Biochemist: The target is a copper(I)-binding protein from Sphingomonadales: MHKFLSVIFGGALLMALTACGQGDVLYVDEAVVNLSPVDGNPSSGYFDVHGGPEDVELVGVTSDDVVRLELHETVEENGVSVMQPVKSVPVPAGKTVSFEPGGKHLMIWGIGNGSISRGSLKMIFIFSNDDRIEFDAVVRKMGDPE

The starting antibody Fv, numbered sequentially along each chain, is: VH: QVQLQESGPGLVKPSETLSLTCTVSGFSLTKYRLHWVRQAPGKGLEWLGVIAVVLSTIYNTPFTSRLTISVDTSKNQFSLKLSSVTAADTAVYYCARAKRGALDHWGQGTLVTVSS VL: EIVLTQSPDFQSVTPKEKVTITCRASQSVISLLHWYQQKPDQSPKLLIKHASTLESGIPSRFSGSGSGTDFTLTINSLEAEDAATYYCQQSYDSLRTFGQGTKLEIK

Co-folded model of the target and the binder:
Amino acid sequence: MHKFLSVIFGGALLMALTACGQGDVLYVDEAVVNLSPVDGNPSSGYFDVHGGPEDVELVGVTSDDVVRLELHETVEENGVSVMQPVKSVPVPAGKTVSFEPGGKHLMIWGIGNGSISRGSLKMIFIFSNDDRIEFDAVVRKMGDPE
Amino acid sequence: QVQLQESGPGLVKPSETLSLTCTVSGFSLTKYRLHWVRQAPGKGLEWLGVIAVVLSTIYNTPFTSRLTISVDTSKNQFSLKLSSVTAADTAVYYCARAKRGALDHWGQGTLVTVSS
Amino acid sequence: EIVLTQSPDFQSVTPKEKVTITCRASQSVISLLHWYQQKPDQSPKLLIKHASTLESGIPSRFSGSGSGTDFTLTINSLEAEDAATYYCQQSYDSLRTFGQGTKLEIK
């Protein structure tokens, strides 16, 4: 189940023979990882989170093939952009939260060579209601087109 | 090379079902959000609904009882059916692809006229 | 439902002028607001995504700004080919909505 959600179509297809009915479903999509060009420096991750029928928070993101993964946001201090960690990200019911450059993002250290060679990184998104969503993020070199 | 093309009958009688197909190329329809938007003559854009093939379908509230959006991955097509049409459903119908919420590619549109 | 209200509905403008179009949302859409251009008898075309990001291939005279509820599309030096109707659209809510449109004509 989780593996099929990870493998291109978000796995929900394998749980549901047809498209789900009318209504909001909590899900993650558009996940990408931009590899750092400098060894040892963290890579950045971006994705969209779409709220389901109830308010939740994204409380963590993990992967078996990274050393460390953190939620971060960019804030302005004295006209300078600085990054800082965040503990959770609110996801209101039926609303979209986008991770994008200049805003919220993942910081990812130590991505395994297998994931780099394959061009994908399995990530597990953990929510305050104990939902866990697997998604294979596309791994790209910095500056590659989307 | 991303392309979307609407097709279907241009004339539909009142009370019947309007049925349109969007044929796509240059991208995998299972990896993107797929939308239908319409525009009545001389009017603005009206969002009808969206399908994510592996997840769910969302319809604009006025259409929840009449609208079905579906997909056929083997034909690279997705479809719209709008039942019980009236003259108010006369419009140009567009299919479109979304990337991160923005509709970055649109079909050419097809005019559907509801008339006796 | 999030209502997007554009201003003005219609504007007659002279080439080379700076043109500003606004979009006001009935509630915050953070930065998930997009701008489209539609010329007569054509499909809409994406100009600006996520409030301020210029879509590839769009002339640099177009720019977008704003966040939350108030958004602006700016054309810094209007060209004759910019005569069109402009729409904002939000993707924050799962029920997407468009603004009513702003028509620009060259005069």
């Amino acid at each position: 189940m989780h593996k099929f959600l990870s493998v291109i179509f978000g796995g929900a297809l394998l749980m549901a023979l047809t498209a789900c009915g009318q209504g909001d479903v909590l899900y993650v999509d558009e996940a990408v990882v931009n590899l750092s060009p400098v060894d040892g420096n963290p890579s950045s991750g971006y994705f969209d989170v779409h709220g389901g029928p109830e308010d939740v928070e994204l409380v963590g993101v993990t992967s078996d093939d990274v050393v460390r993964l953190e939620l971060h946001e960019t804030v302005e201090e004295n006209g300078v952009s600085v990054m800082q960690p965040v503990k959770s990200v609110p996801v209101p019911a039926g609303k979209t939260v986008s991770f994008e450059p200049g805003g919220k993002h993942l910081m990812i250290w130590g991505i395994g060579n297998g994931s780099i060679s394959r061009g994908s990184l399995k990530m597990i998104f953990i929510f305050s209601n104990d939902d866990r969503i697997e998604f294979d993020a596309v791994v790209r070199k910095m500056g590659d087109p989307e | 090379q991303v392309q979307l093309q609407e097709s279907g009958p241009g004339l539909v009688k009142p009370s019947e079902t309007l049925s349109l197909t969007c044929t796509v190329s240059g991208f995998s329809l299972t990896k993107y959000r797929l939308h239908w938007v319409r525009q009545a003559p001389g009017k603005g854009l009206e969002w009808l609904g969206v399908i994510a093939v592996v997840l769910s379908t969302i319809y604009n509230t006025p259409f929840t009882s009449r609208l079905t959006i579906s997909v056929d991955t083997s034909k690279n097509q997705f479809s719209l059916k709008l039942s019980s049409v009236t003259a108010a459903d006369t419009a140009v119908y567009y299919c479109a692809r979304a990337k991160r919420g923005a509709l970055d590619h649109w079909g050419q549109g097809t005019l559907v006229t509801v008339s006796s | 439902e999030i209502v997007l209200t554009q201003s003005p509905d219609f504007q007659s403008v002279t080439p080379k002028e700076k043109v500003t179009i606004t979009c006001r949302a009935s509630q915050s859409v953070i930065s998930l607001l997009h701008w489209y251009q539609q010329k007569p008898d054509q499909s809409p075309k994406l100009l600006i995504k996520h409030a301020s990001t210029l879509e590839s291939g769009i002339p640099s005279r177009f720019s977008g700004s704003g966040s939350g509820t108030d958004f602006t599309l700016t054309i810094n030096s209007l060209e004759a080919e910019d005569a069109a109707t402009y729409y904002c659209q939000q993707s924050y809510d799962s029920l997407r909505t468009f603004g009513q449109g702003t028509k620009l004509e060259i005069k």

Structural biologist: Every structure and outcome here is computationally predicted, not measured.

Biochemist: The first step is heavy-chain Arg100→Tyr, in CDR-H3. The arginine lies against target Glu30, forms a salt bridge with Asp48 and hydrogen-bonds to the Phe99 backbone. Would the edit hurt the binder's grip?

Structural biologist: Yes, predicted binding weakens greatly, and no reliable pose emerges. Tyrosine probably cannot replace arginine's polar interactions in this acidic patch. The starting design remains the incumbent, our best so far.

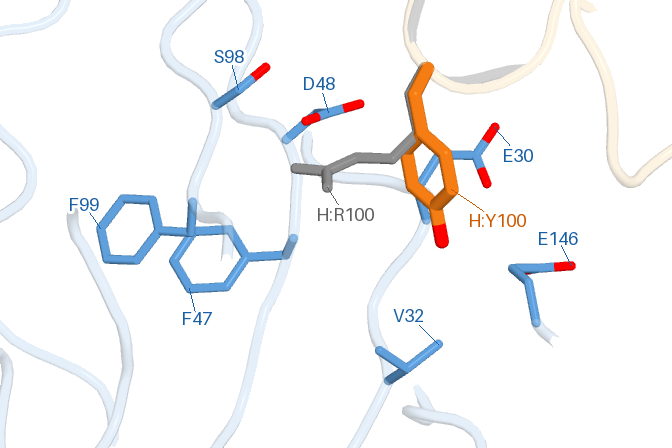
Heavy-chain Arg100→Tyr overlaid on the earlier pose, with the old side chain gray, the new one orange and target residues, including Glu30, Asp48 and Phe99, blue. Only one of the repeated predictions is pictured each time, with dashes for its possible hydrogen bonds; the text goes by what most predictions agree on, which may be fewer bonds.

Biochemist: What verdict would you give heavy-chain Ala98→His? This CDR-H3 alanine only grazes target Glu30.

Structural biologist: Very unfavourable; computed binding drops sharply, so alanine stays. The variant cannot be placed with confidence. Perhaps the larger ring crowds the loop.

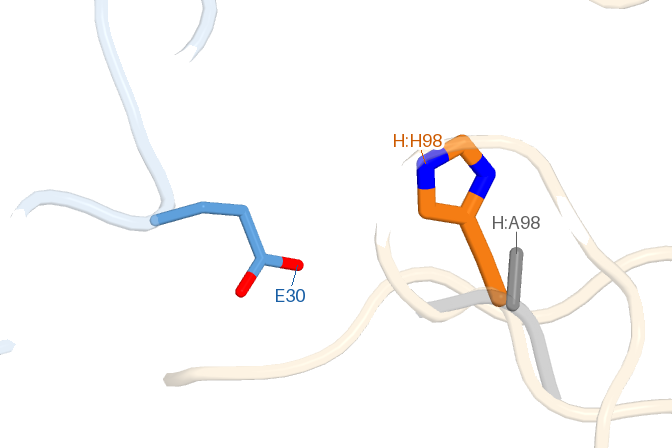
Heavy-chain Ala98→His overlaid on the earlier pose, with target Glu30.

Biochemist: In CDR-H1, heavy-chain Arg33 rests against target Tyr27, hydrogen-bonds to it and pairs with Asp29. Following Arg33→Glu, how does the binder compare with the incumbent?

Structural biologist: It is predicted to bind far better and becomes the incumbent. The pose shifts: heavy-chain Ala52 and Val53 meet target Tyr27, heavy-chain Leu55 leaves it, and heavy-chain Val54 reaches target Val25. The glutamate itself sits near target Asp29, where like charges should repel, so its own contacts don't explain the gain. The repacking may.

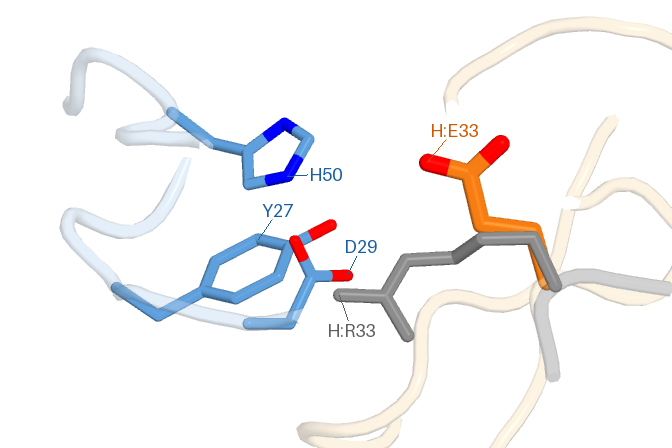
Heavy-chain Arg33→Glu with target Tyr27, Asp29 and His50.

Biochemist: Would heavy-chain Glu33→Leu, removing that charge beside target Asp29, hurt the grip?

Structural biologist: Yes, modelled binding is much weaker, with no dependable pose. Relieving the repulsion is apparently not enough, and the position may prefer a polar side chain. Glutamate stays.

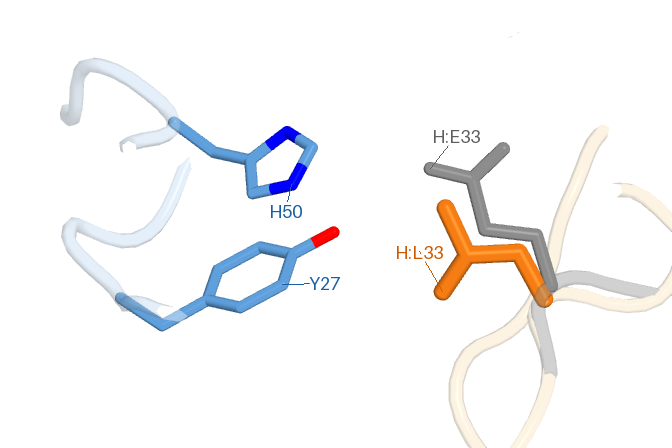
Heavy-chain Glu33→Leu overlaid on the earlier pose, with target Tyr27 and His50.

Biochemist: What is your verdict on heavy-chain Arg100→Leu? The arginine still contacts target Glu30, Asp48 and Phe99.

Structural biologist: Strongly unfavourable; expected binding falls steeply, and arginine is kept. The pose is uncertain, but leucine's side chain offers neither charge nor hydrogen bonds, probably a poor match for two carboxylates.

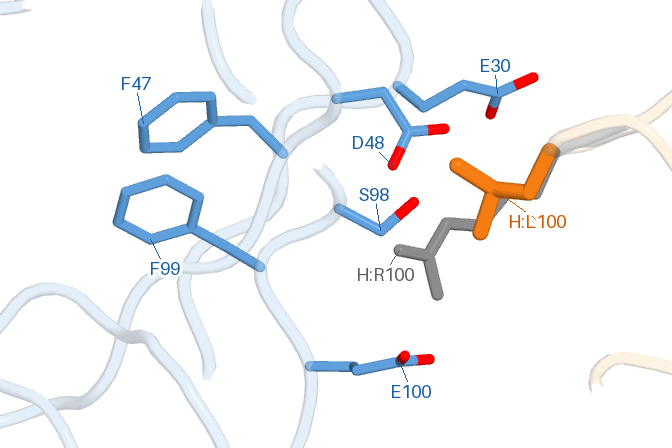
Heavy-chain Arg100→Leu overlaid on the earlier pose, with target Glu30, Asp48 and Phe99.

Biochemist: Heavy-chain Tyr59, in CDR-H2, brushes target Gln22. How does Tyr59→Asn compare?

Structural biologist: It is predicted to bind comparably, so the incumbent stands. Although the pose moves, asparagine touches Gln22 just as lightly, suggesting that neither side chain contributes much.

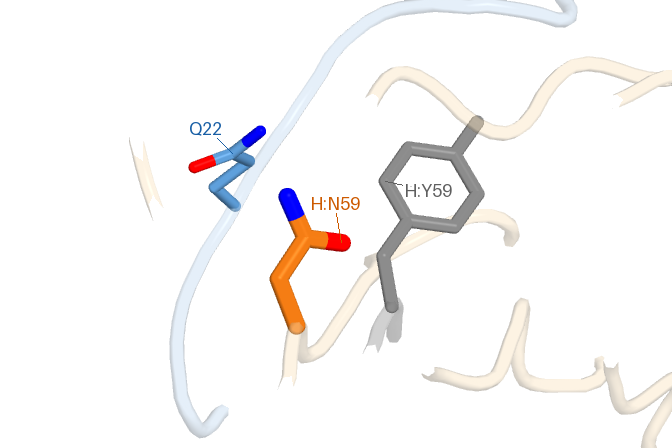
Heavy-chain Tyr59→Asn with target Gln22.

Biochemist: Would heavy-chain Ala52→Asn loosen the hold? This CDR-H2 alanine sits against target Tyr27.

Structural biologist: No, predicted binding improves, making this the incumbent. Asparagine keeps the Tyr27 contact, while heavy-chain Val53 gains target Asp29 and heavy-chain Val54 loses target Val25. The somewhat larger polar side chain may seat the loop better against this strand, though no new hydrogen bond to the target appears.

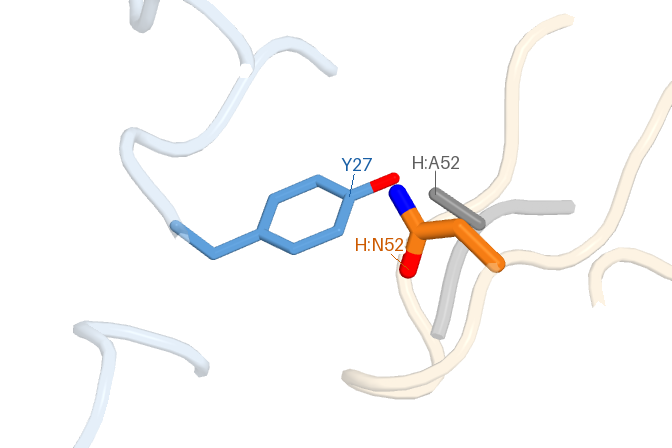
Heavy-chain Ala52→Asn with target Tyr27.

Biochemist: Heavy-chain Arg100 now hydrogen-bonds to the backbones of target Phe47 and Phe99 and pairs with Asp48. It also lies against Glu30, bonding to it through its own backbone. Your verdict on Arg100→Gly?

Structural biologist: Unfavourable; computed binding goes down, and the edit is dropped. Of those contacts, only the backbone bond to Glu30 survives. Light-chain Ser94 also loses a hydrogen bond to target Gly94. The missing side-chain interactions probably explain the decline.

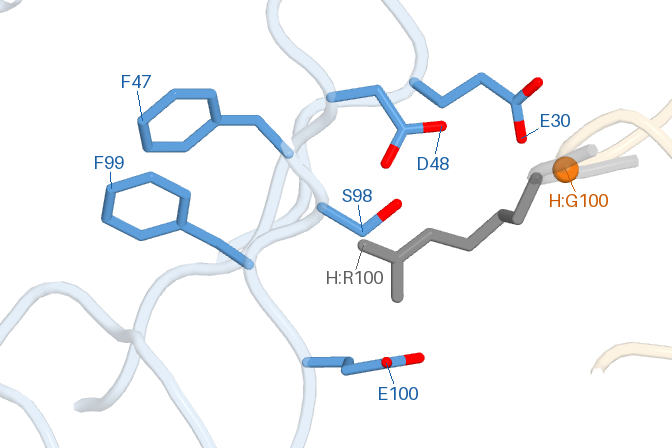
Heavy-chain Arg100→Gly with target Glu30, Phe47, Asp48 and Phe99.

Biochemist: In CDR-H2, heavy-chain Ser56 hydrogen-bonds to the backbone of target Gly23 and touches Val25. How does Ser56→Leu compare?

Structural biologist: It is predicted to bind worse, so serine stays. Leucine keeps the Val25 contact but has no hydroxyl for Gly23. Heavy-chain Ile58 leaves target Asp24, and light-chain Ser94 loses a bond to target Gly94. These losses seem to outweigh new packing between heavy-chain Arg100 and target Asp48.

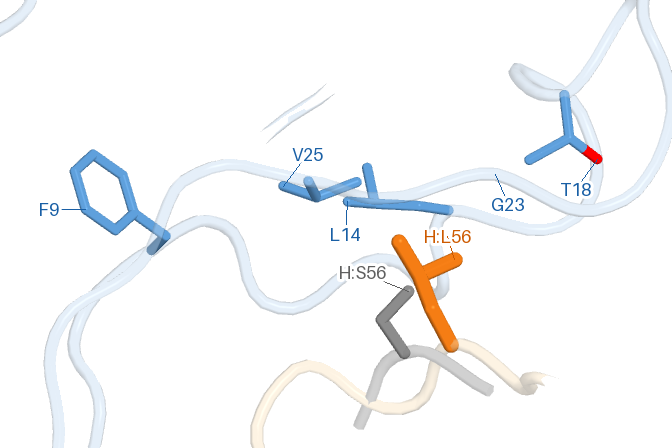
Heavy-chain Ser56→Leu with target residues including Gly23 and Val25.

Biochemist: Next door, heavy-chain Leu55 has no consistent target contact. Would Leu55→Met hurt the grip?

Structural biologist: No, modelled binding holds steady, and the incumbent remains. Methionine skims target Ala19, Cys20 and Gly21, and heavy-chain Val54 regains target Val25. These contacts are probably too slight to matter.

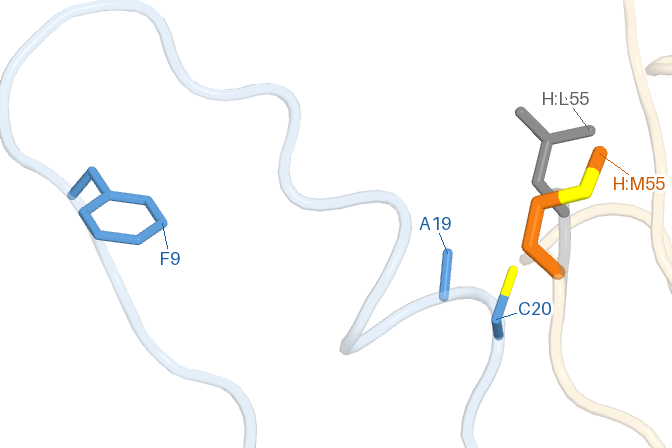
Heavy-chain Leu55→Met with target Phe9, Ala19 and Cys20.

Biochemist: How do you judge heavy-chain Arg100→Lys, given arginine's contacts with target Glu30, Phe47, Asp48 and Phe99?

Structural biologist: Neutral; predicted binding is flat, so arginine stays. Lysine preserves the salt bridge and hydrogen bonds and also presses against Asp48, while heavy-chain Tyr32 meets target Glu30. Another long, positive hydrogen-bond donor apparently does the same job.

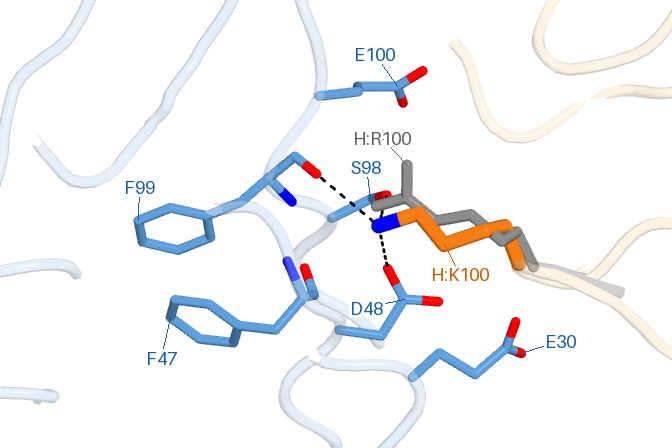
Heavy-chain Arg100→Lys with target Glu30, Phe47, Asp48 and Phe99.

Biochemist: Following heavy-chain Leu55→Phe, where leucine lacks a steady partner, how does the binder compare?

Structural biologist: Expected binding is comparable, and the incumbent holds. The ring only brushes target Gly21, while heavy-chain Arg100 adds packing against target Phe47 and Asp48. Neither change seems to add much.

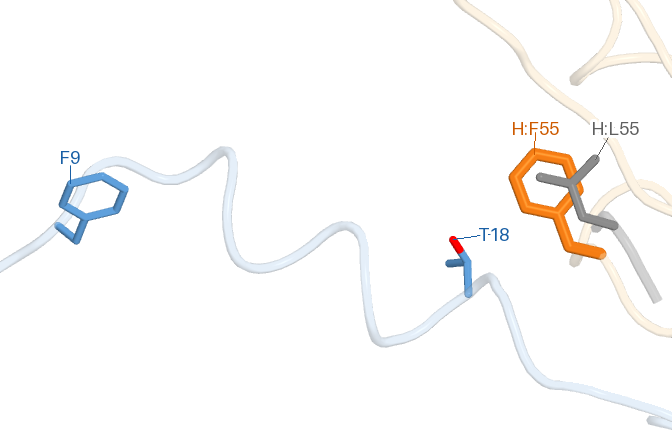
Heavy-chain Leu55→Phe with target Phe9 and Thr18.

Biochemist: Would heavy-chain Leu55→Trp, replacing that same unengaged leucine, weaken the hold?

Structural biologist: No, computed binding is about level, so leucine stays. Tryptophan lies against target Cys20 and makes a backbone-to-backbone hydrogen bond with Gly21. That stretch of the target may be too flexible to reward extra contact.

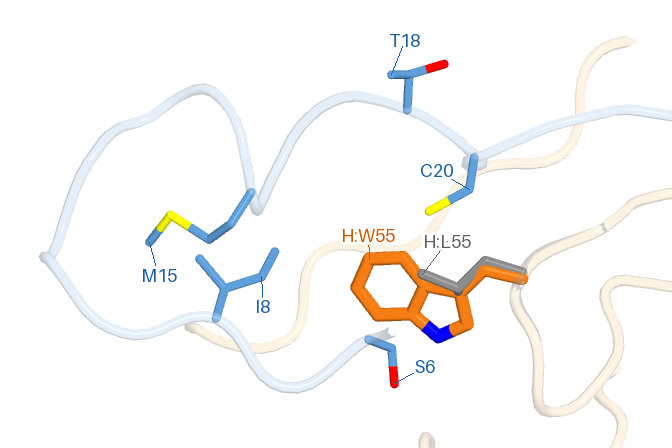
Heavy-chain Leu55→Trp, with the old binder overlaid on the new pose and target residues including Met15, Thr18 and Cys20.

Biochemist: What verdict would you give heavy-chain Arg100→His, where arginine engages target Glu30, Phe47, Asp48 and Phe99?

Structural biologist: Neutral; predicted binding hardly changes, and the incumbent stands. Histidine retains the Glu30 contacts and hydrogen-bonds to Asp48, but loses the salt bridge and the bonds to Phe47 and Phe99. In a shifted pose, heavy-chain Tyr32 meets target Glu30 and the heavy-chain Tyr59 backbone bonds to target Gln22. Heavy-chain Ser56 and Ile58 release target Gly23, and light-chain Ser94 loses a bond to target Gly94. A polar link to target Asp48 may suffice when the surroundings adjust.

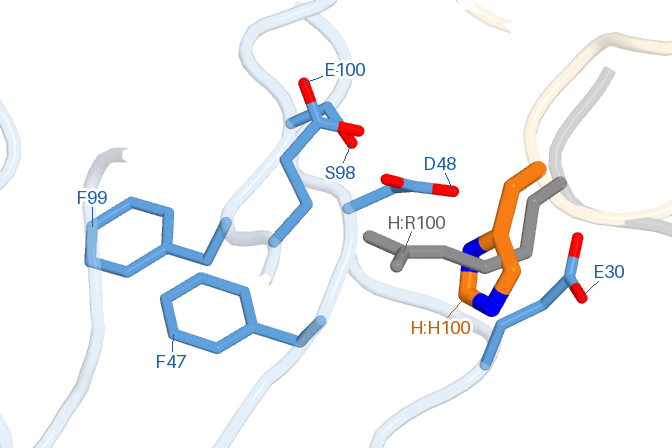
Heavy-chain Arg100→His with target Glu30, Phe47, Asp48 and Phe99.

Biochemist: Which design is best overall?

Structural biologist: Heavy-chain Arg33→Glu/Ala52→Asn, which has a confidently modelled interface and is predicted to bind far better than the start: VH: QVQLQESGPGLVKPSETLSLTCTVSGFSLTKYELHWVRQAPGKGLEWLGVINVVLSTIYNTPFTSRLTISVDTSKNQFSLKLSSVTAADTAVYYCARAKRGALDHWGQGTLVTVSS VL: EIVLTQSPDFQSVTPKEKVTITCRASQSVISLLHWYQQKPDQSPKLLIKHASTLESGIPSRFSGSGSGTDFTLTINSLEAEDAATYYCQQSYDSLRTFGQGTKLEIK

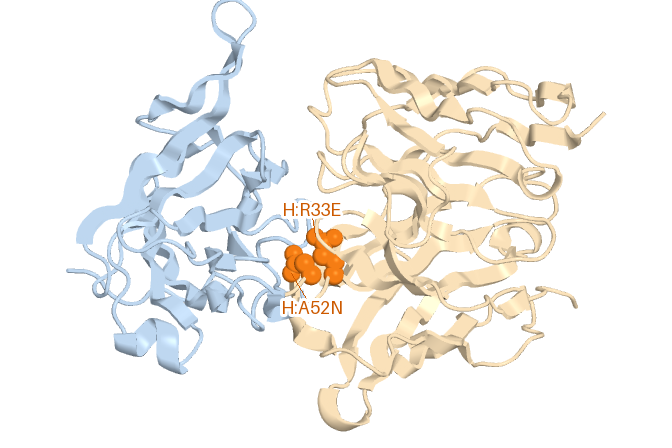
The final complex, with the target pale blue, the binder pale orange and side chains differing from the start as orange spheres.

Biochemist: What does this target want from a binder?

Structural biologist: The predictions favour a side chain at heavy-chain 100 that can bond to target Asp48: arginine, lysine or histidine. They also favour glutamate at heavy-chain 33, despite the nearby negative charge, with heavy-chain Asn52, Val53 and Val54 gathered against target Tyr27. Small, polar heavy-chain Ser56 and hydrophobic Ile58 hold the target loop from Gly23 to Val25.

The light chain is never edited, so its preferences are untested. In the model, light-chain Leu32 and Tyr92 cover target Thr96, light-chain Asp93 pairs with target Lys95, light-chain His50 bonds to target Glu100, and light-chain Ser94 bonds to target Asp24 and Gly94.

On the heavy chain, the predictions argue against tyrosine, leucine or glycine at 100, histidine at 98, arginine or leucine at 33, and leucine at 56. The alternatives tried at heavy-chain 55 and 59 are tolerated but bring no clear predicted gain.